Side-chain recognition between a nanobody and an anti-sigma factor antagonist

The target was an anti-sigma factor antagonist from an unclassified member of the Acidobacteriota, and the sequence used may represent one domain of the protein.

Target sequence: MKIDVRVRGGVQILDVEGKITIGRGDVALREAVQQQLAGGATRLLINLKDVSTIDSSGVGELVSAYTTVTNRGGKLKLVNLPPKVNDILQITQLITVFETFNDEEEAIGSF

Starting nanobody: QVQLVETGGGLVQAGGSLRLSCAASGRTSSRDIMAWFRQAPGTEREFVALIWWVGLPQYADSVKGRFVISRDNDKNMAYLQMNSLKSEDTAIYYCGALGMSNLLHPRKPEFYDYWGQGTQVTVSS

The predicted pose of the binder on its target:
């Protein structure tokens, strides 16, 4: 799994590519979010366009990231959910928890 | 082996409040969901509320705004504060724990790894 960080309009954008699954994928996501928070970021946007799959550990990391950022007074949002990820968030009813977007410019403007 | 024990059930008048507690003993993953389900006679177990290990709660529509779930991870406890109780809340309340392998089905009782024996809540008019 690969994560690249971009900064636009004061928003840290995490471009995630690959599998958010138990082992390397879930750990990589956790560490990337923690690095942004340690650097003082308060506005995080996770771009899921190139995510191929997510398992229960990956869902757990998304929940943990959201809760950690929120508890520090920040905002974490999602953009470009693949159909498989969207279905999983609906089944778990986490779709009502996360703010989700289909357009990056719209997501950035929502902060 | 993990064991869950519910306490706090009883008889209460409609409009009243109860607080249920669930004590977990043995080994529970630090990354689990704790939940409350309920069952009236002749029905299946019904989701009430759940809470993720980081404290994120989710509720059934029928209890949202009236019930509050919480947890204390240091004590391996989960709590359900039930307010504005109605007669239709009468049921046996079960505490459940859902481990890492099943986190995608948090509202489905058949995927829960552990259950308590239940505590009766009776709401009289």
């Amino acid at each position: 799994m690969k994560i690249d960080v971009r900064v636009r309009g004061g928003v840290q954008i995490l471009d995630v590519e690959g599998k958010i699954t138990i082992g390397r994928g879930d750990v990589a996501l956790r560490e990337a979010v923690q690095q942004q928070l340690a650097g003082g970021a308060t506005r995080l946007l996770i771009n899921l366009k190139d995510v191929s799959t997510i398992d229960s550990s990956g869902v757990g990391e998304l929940v943990s990231a959201y809760t950690t950022v929120t508890n520090r007074g920040g905002k974490l949002k999602l953009v470009n959910l693949p159909p498989k990820v969207n279905d999983i968030l609906q089944i778990t009813q986490l779709i009502t928890v996360f703010e989700t977007f289909n357009d990056e410019e719209e997501a950035i403007g929502s902060f | 082996q993990v064991q869950l024990v519910e306490t706090g059930g009883g008889l209460v008048q409609a409009g009243g409040s109860l607080r249920l507690s669930c004590a977990a003993s043995g080994r529970t993953s630090s990354r689990d969901i704790m939940a409350w389900f309920r069952q009236a006679p002749g029905t299946e177990r019904e989701f009430v509320a759940l809470i993720w290990w980081v404290g994120l709660p989710q509720y059934a529509d029928s209890v949202k705004g009236r019930f509050v779930i919480s947890r204390d991870n240091d004590k391996n406890m989960a709590y359900l504060q039930m307010n504005s109780l109605k007669s239709e809340d009468t049921a046996i309340y079960y505490c459940g724990a859902l481990g890492m392998s099943n986190l995608l089905h948090p509202r489905k009782p058949e995927f829960y790894d552990y259950w308590g024996q239940g505590t009766q809540v009776t709401v009289s008019s």

The site was largely helical. One stretch of the target presented Ser56, Val59, Gly60, Val63, Ser64, Tyr66 and Thr67, while another supplied Ile88, Ile91, Thr92, Leu94, Val97 and the loop residue Gln93. The nanobody approached mainly through its CDR2 and CDR3 loops. Residues are numbered sequentially along each chain, without an antibody numbering scheme. All structures and outcomes described here were predicted by computation, and none was measured.

The first design put phenylalanine in place of binder Leu56 and glutamine in place of Leu104, and predicted binding was much weaker. Leu56, in CDR2, had rested against target Val63 and Val97, and Leu104, in CDR3, against target Asp55, Ser56 and Val59. The variant could not be placed reliably on the target, and neither mutation could be blamed separately. The starting sequence was retained.

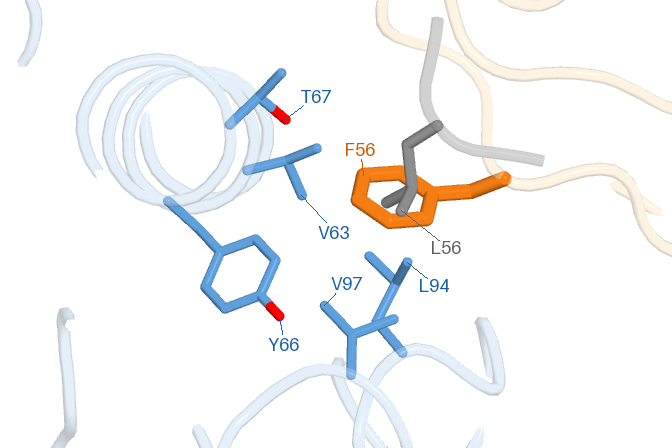
Phenylalanine (orange) in place of binder Leu56 (gray), with target Val63, Tyr66, Thr67, Leu94 and Val97 in blue. Throughout, dashed lines are the polar contacts of just the one model drawn; the text goes by what most predictions agree on, which may be fewer bonds.

With phenylalanine in place of binder Leu103, the modelled interaction got stronger. This CDR3 leucine had touched only target Ser56. Phenylalanine kept that contact, reached target Gly60 and formed a hydrogen bond from its backbone to Ser56. Glycine leaves a helix surface exposed, and the larger side chain probably covered it better. This became the best design so far.

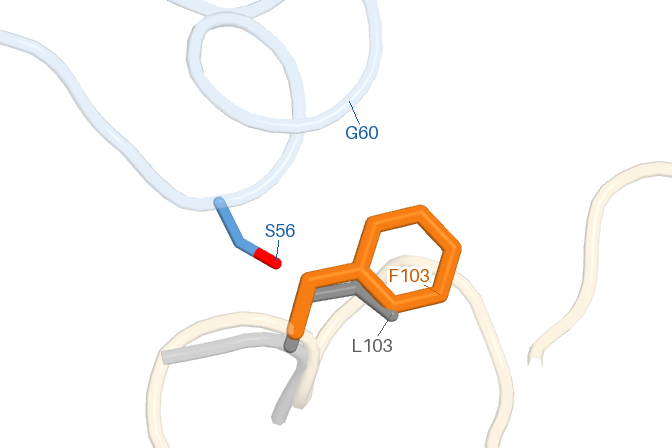
Phenylalanine in place of binder Leu103, beside target Ser56 and Gly60.

Glycine in place of binder Val54, with asparagine in place of Leu56, sent computed binding sharply down. Val54 had lain against target Val63, Ser64 and Thr67, whereas glycine offered only a backbone hydrogen bond to Thr67. Asparagine still met target Val97 but lost Val63, as did binder Trp52. Uncovering this nonpolar patch was a likely cost, and the pair was discarded.

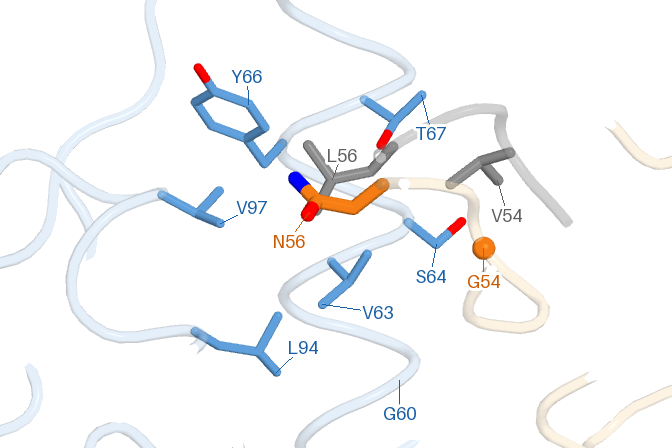
Glycine in place of binder Val54 and asparagine in place of Leu56, near target Val63, Ser64, Thr67 and Val97.

Glutamine in place of binder Val54 and leucine in place of Pro106 had a positive predicted effect. Glutamine preserved the packing against target Val63, Ser64 and Thr67 and added hydrogen bonds to Ser64 and the backbone of Gly60. Its methylene groups can lie along a helix while its amide reaches polar partners. Leucine, like proline, met target Thr92. The new hydrogen bonds offered a plausible explanation, although this design did not separate the mutations. Both were carried forward.

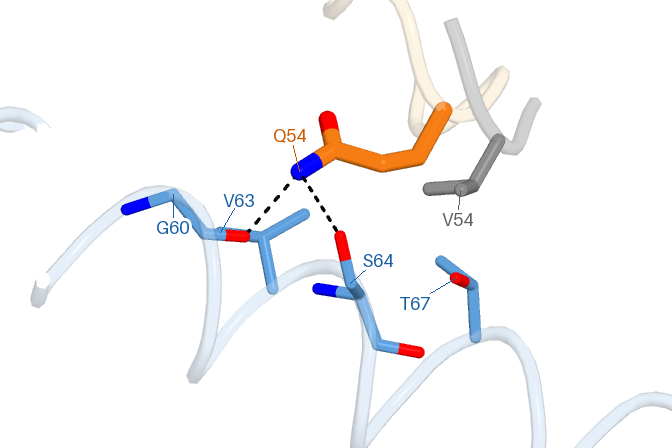
Glutamine in place of binder Val54, with target Gly60, Val63, Ser64 and Thr67.

Predicted binding was weaker with glutamine in place of binder Met100. The methionine's packing against target Ser56 gave way to a backbone hydrogen bond to the same residue, which apparently did not make up for it. Methionine stayed.

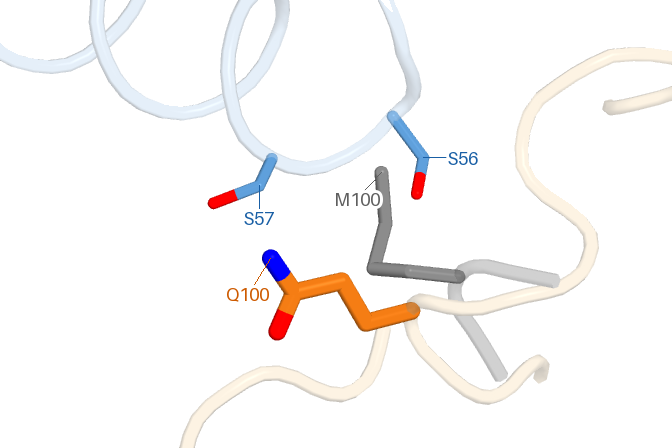
Glutamine in place of binder Met100, near target Ser56 and Ser57.

The next design had phenylalanine in place of binder Ser101 and isoleucine in place of Phe103, and computed binding went up. Ser101 had made no lasting contact, and its replacement only grazed target Ser56. Phe103 had by now spread across target Asp55, Ser56, Val59, Ile88 and Thr92, of which isoleucine kept Ser56 and Val59. Binder Gln58 regained a hydrogen bond to the backbone of target Gln93, but with so much packing lost, the contacts did not readily explain the gain. Both mutations entered the best design so far.

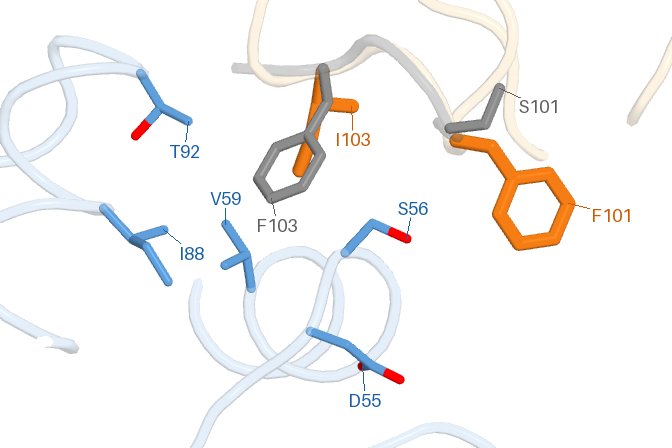
Phenylalanine in place of binder Ser101 and isoleucine in place of Phe103, with target Asp55, Ser56, Val59, Ile88 and Thr92.

Asparagine in place of binder Ile103 made the modelled interaction weaker. Isoleucine had covered target Ser56 and Val59, while asparagine found no stable partner, and neighbouring CDR3 contacts shifted. The side chains are similar in size, which suggested that nonpolar character mattered beside the target's valine. Isoleucine was kept.

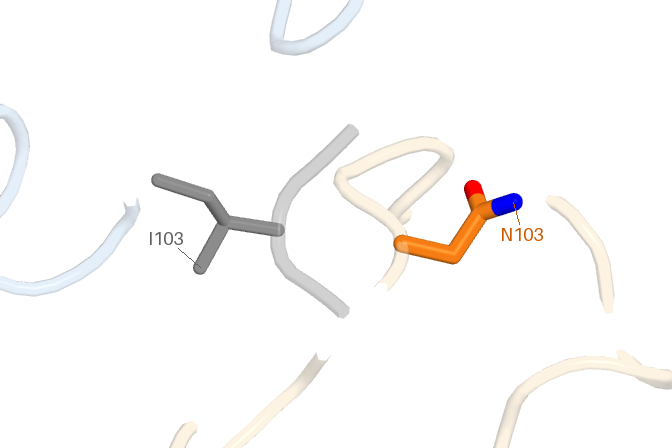
Asparagine in place of binder Ile103, with the earlier binder superimposed on the new pose.

With leucine in place of binder Arg107, predicted binding was stronger. Both side chains lay against target Gln93, so leucine may have supplied similar packing without the cost of drawing a charged group partly out of water. Elsewhere, binder Leu56 gained contact with target Tyr66, and binder Leu104 left target Ile91. The mutation was adopted.

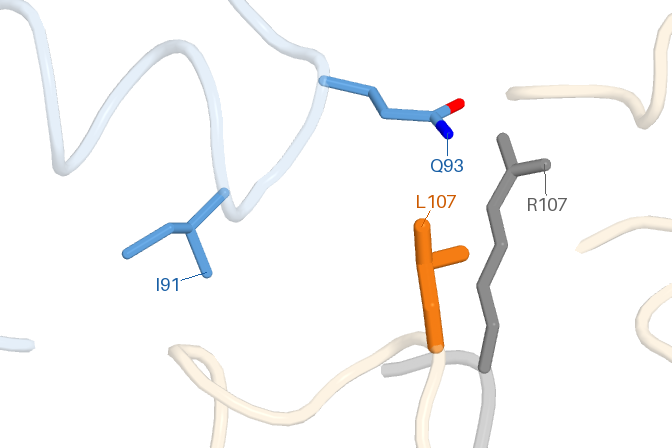
Leucine in place of binder Arg107, beside target Ile91 and Gln93.

Glutamate in place of binder Leu56, combined with valine in place of Leu106, had a strongly negative predicted effect. Leu56 had occupied the patch formed by target Val63, Tyr66 and Val97, and Leu106 had met target Thr92. No dependable bound arrangement emerged for the variant. A charge facing the nonpolar patch was a reasonable suspect, though the valine might have contributed. Neither was kept.

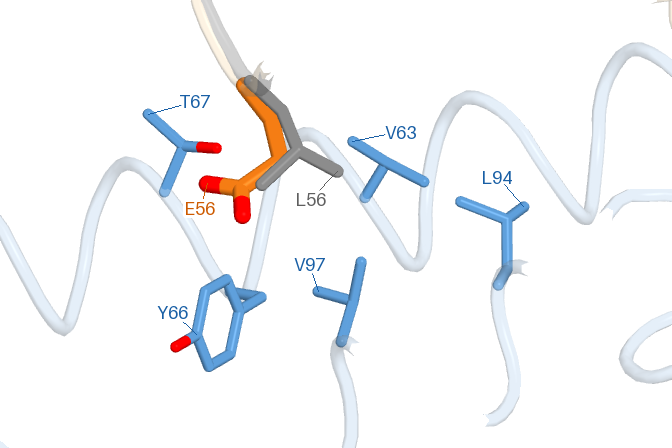
Glutamate in place of binder Leu56, with target residues including Val63, Tyr66 and Val97.

Computed binding went down steeply with tyrosine in place of binder Leu56. Tyrosine touched the same target residues, Val63, Tyr66 and Val97, while binder Gln54 lost its packing against target Thr67. The rigid ring may have fitted poorly and disturbed CDR2, but the contacts changed little for so large an effect. Leucine remained.

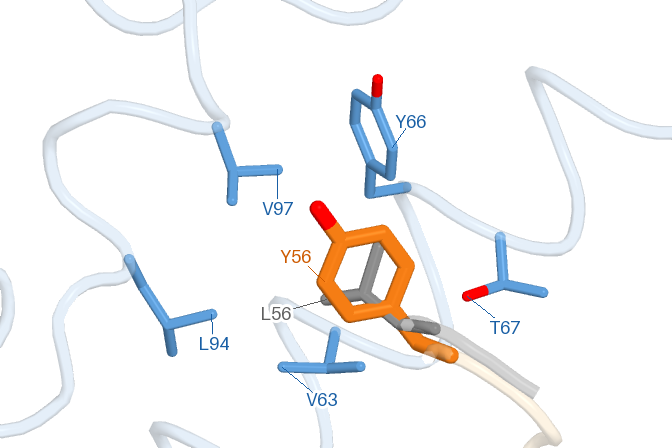
Tyrosine in place of binder Leu56, among target Val63, Tyr66, Thr67, Leu94 and Val97.

Valine in place of binder Gln54 and arginine in place of Leu107, both returns to the starting sequence, made the modelled interaction much weaker. Valine lost the hydrogen bonds to target Gly60 and Ser64 and packed only against Ser64. Arginine gained a hydrogen bond to target Gln93, which evidently did not compensate. The best design so far was unchanged.

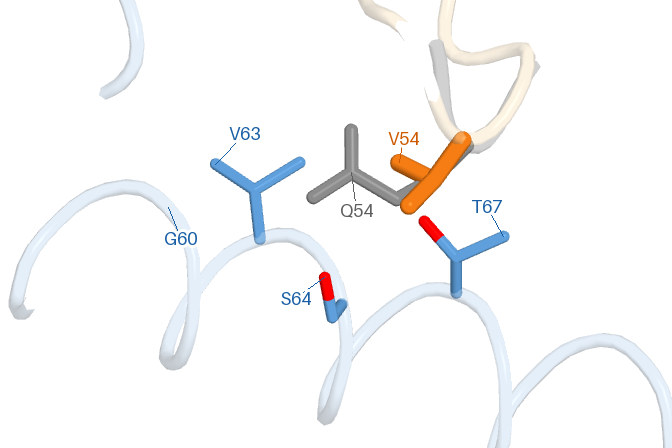
Valine in place of binder Gln54, with target Gly60, Val63, Ser64 and Thr67.

With arginine in place of binder Trp52, predicted binding was far weaker. This CDR2 tryptophan had bridged both stretches of the site by touching target Val59, Val63 and Leu94. A flexible, charged side chain was presumably a poor substitute for a broad ring on that nonpolar surface. The variant had no reliable modelled position and was dropped.

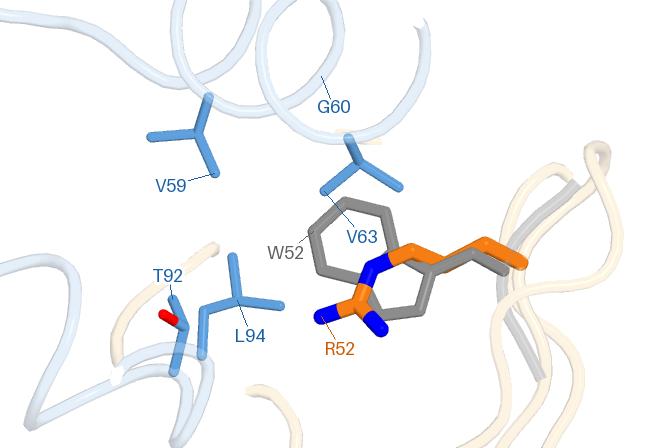
Arginine in place of binder Trp52, overlaid on the earlier pose, with target Val59, Gly60, Val63, Thr92 and Leu94.

Leucine in place of binder Trp52, together with tyrosine in place of Leu106, had a large negative predicted effect. The complex was too uncertain to show what became of the former contacts with target Val59, Val63, Leu94 and Thr92. Leucine may have been too small to span the tryptophan's patch, or tyrosine too bulky beside Thr92. Both were set aside.

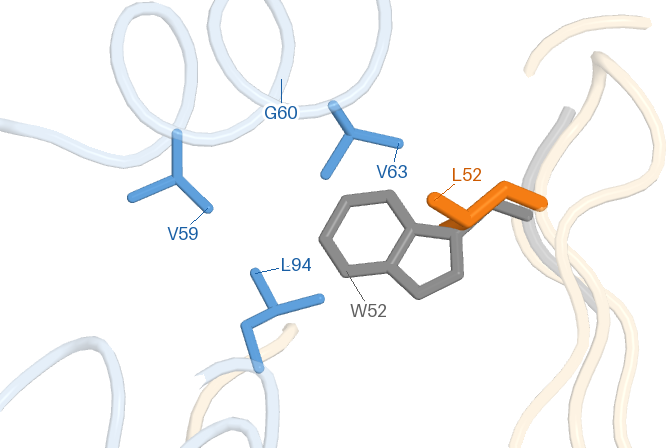
Leucine in place of binder Trp52, overlaid on the earlier pose, with target Val59, Gly60, Val63 and Leu94.

Threonine in place of binder Leu107 brought computed binding down. Where leucine had rested against target Gln93, the shorter, more polar threonine hardly reached it. Removing the original arginine's charge thus seemed insufficient unless packing was preserved, and leucine stayed.

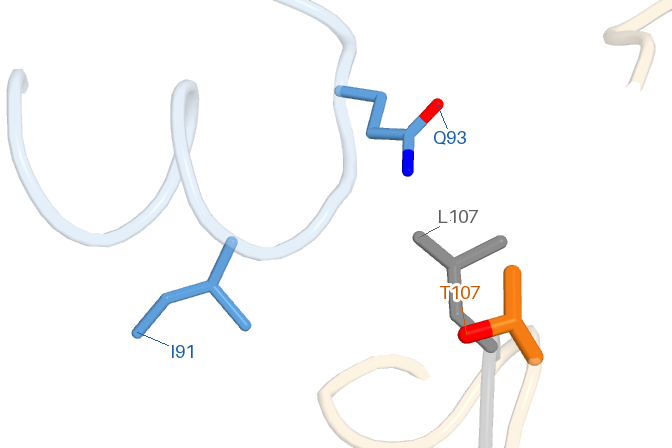
Threonine in place of binder Leu107, near target Ile91 and Gln93.

The modelled interaction got weaker with isoleucine in place of binder Gln54. Isoleucine still met target Ser64 and Thr67, but it lost Val63 and could not reproduce the hydrogen bonds to Gly60 and Ser64. This position appeared to reward a polar tip, and glutamine was retained.

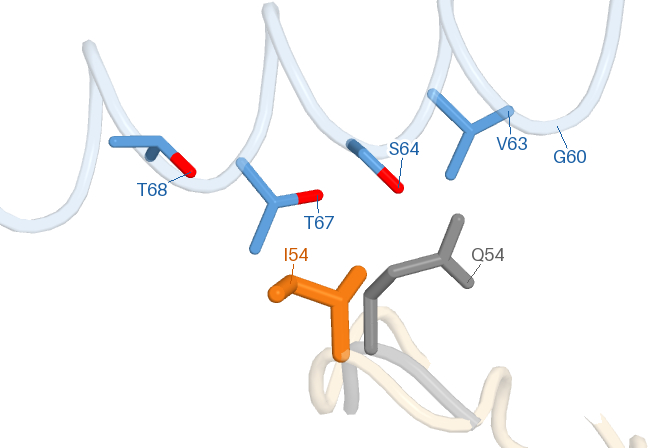
Isoleucine in place of binder Gln54, with target Gly60, Val63, Ser64, Thr67 and Thr68.

A design with threonine in place of binder Ile103 and serine in place of Leu107 showed much weaker predicted binding. Threonine lost hold of target Ser56 and Val59, and serine only brushed target Gln93. Binder Leu104 picked up contacts with target Ser56, Ile88 and Thr92 without rescuing the design. The result agreed with the earlier small polar replacements at each position, and the pair was rejected.

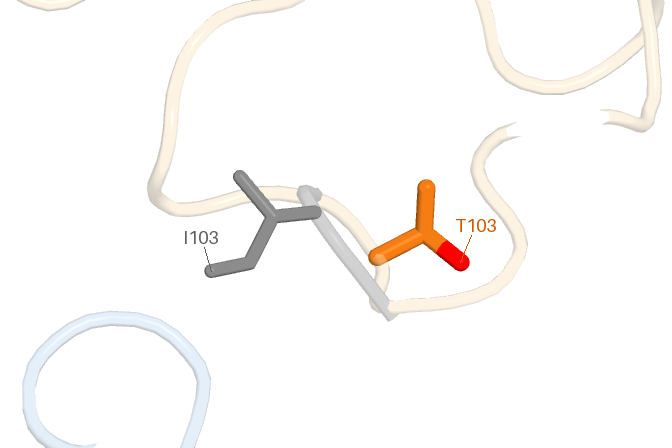
Threonine in place of binder Ile103, with the earlier binder superimposed on the new pose.

Valine in place of binder Gln54, this time alone, had a negative predicted effect. Like isoleucine, it touched target Ser64 and Thr67 but gave up Val63 and the hydrogen bonds. Binder Leu56 also lost target Tyr66. The decline was smaller than when arginine had accompanied the valine, consistent with contributions from both binder Gln54 and Leu107. Glutamine stayed.

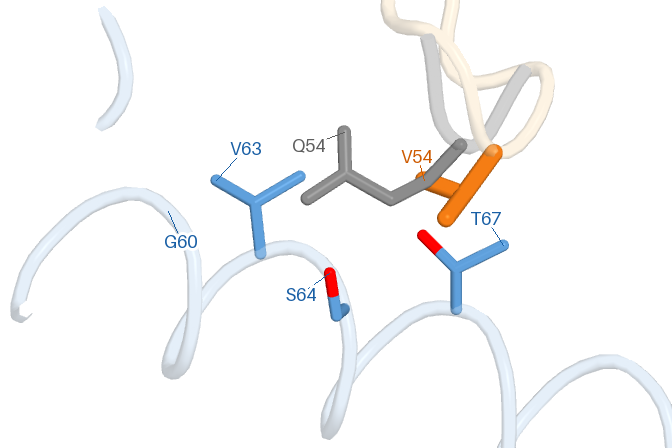
Valine in place of binder Gln54, beside target Gly60, Val63, Ser64 and Thr67.

With glutamate in place of binder Leu56 as the only mutation, computed binding went far down. Leucine had covered target Val63, Tyr66 and Val97, but no trustworthy complex was obtained with glutamate. This mutation was therefore damaging without any change at binder position 106, probably because a carboxylate is costly to bury against nonpolar side chains. It was not adopted.

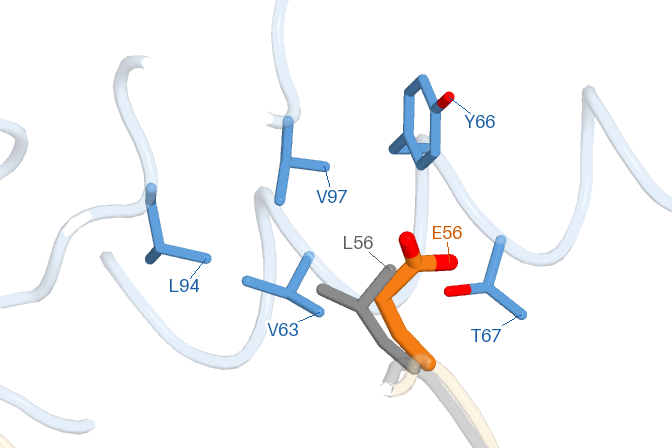
Glutamate in place of binder Leu56, near target Val63, Tyr66, Thr67, Leu94 and Val97.

The best design overall carried glutamine in place of binder Val54, phenylalanine in place of Ser101, isoleucine in place of Leu103, and leucine in place of both Pro106 and Arg107. Its predicted binding was much stronger than that of the starting nanobody, and its interface was modelled with confidence.

Final nanobody: QVQLVETGGGLVQAGGSLRLSCAASGRTSSRDIMAWFRQAPGTEREFVALIWWQGLPQYADSVKGRFVISRDNDKNMAYLQMNSLKSEDTAIYYCGALGMFNILHLLKPEFYDYWGQGTQVTVSS

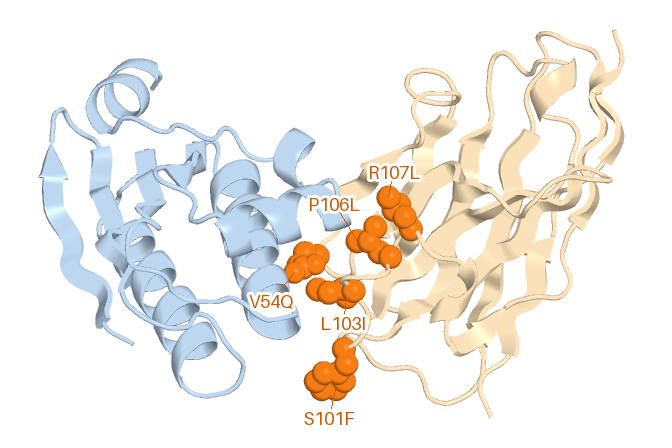
The whole final complex, with the target in pale blue, the binder in pale orange and the side chains that differ from the start as orange spheres.

The predictions favored a binder whose CDR2 closely covered the surface around target Val63. Binder Trp52 supplied a broad ring for target Val59, Val63 and Leu94, and binder Leu56 a medium-sized aliphatic group for target Val63, Tyr66 and Val97. Polar groups suited places where they had partners: binder Gln54 hydrogen-bonded to target Gly60 and Ser64 while keeping its packing. Binder Trp53 lay over target Gly60, and binder Gln58 bonded to the backbone of target Thr92 and Gln93, although neither was varied.

In CDR3, the predictions favored nonpolar side chains, with binder Ile103 against target Ser56 and Val59 and binder Leu107 against target Gln93. Binder Phe101 and Leu106 met target Ile22 and Thr92, respectively, in the final model, but neither was tested alone. The changes to avoid, on this computed evidence, were a charge at binder position 52 or 56, an aromatic ring at 56, a purely aliphatic branched residue at 54, glutamine at 100, and short polar side chains at 103 or 107.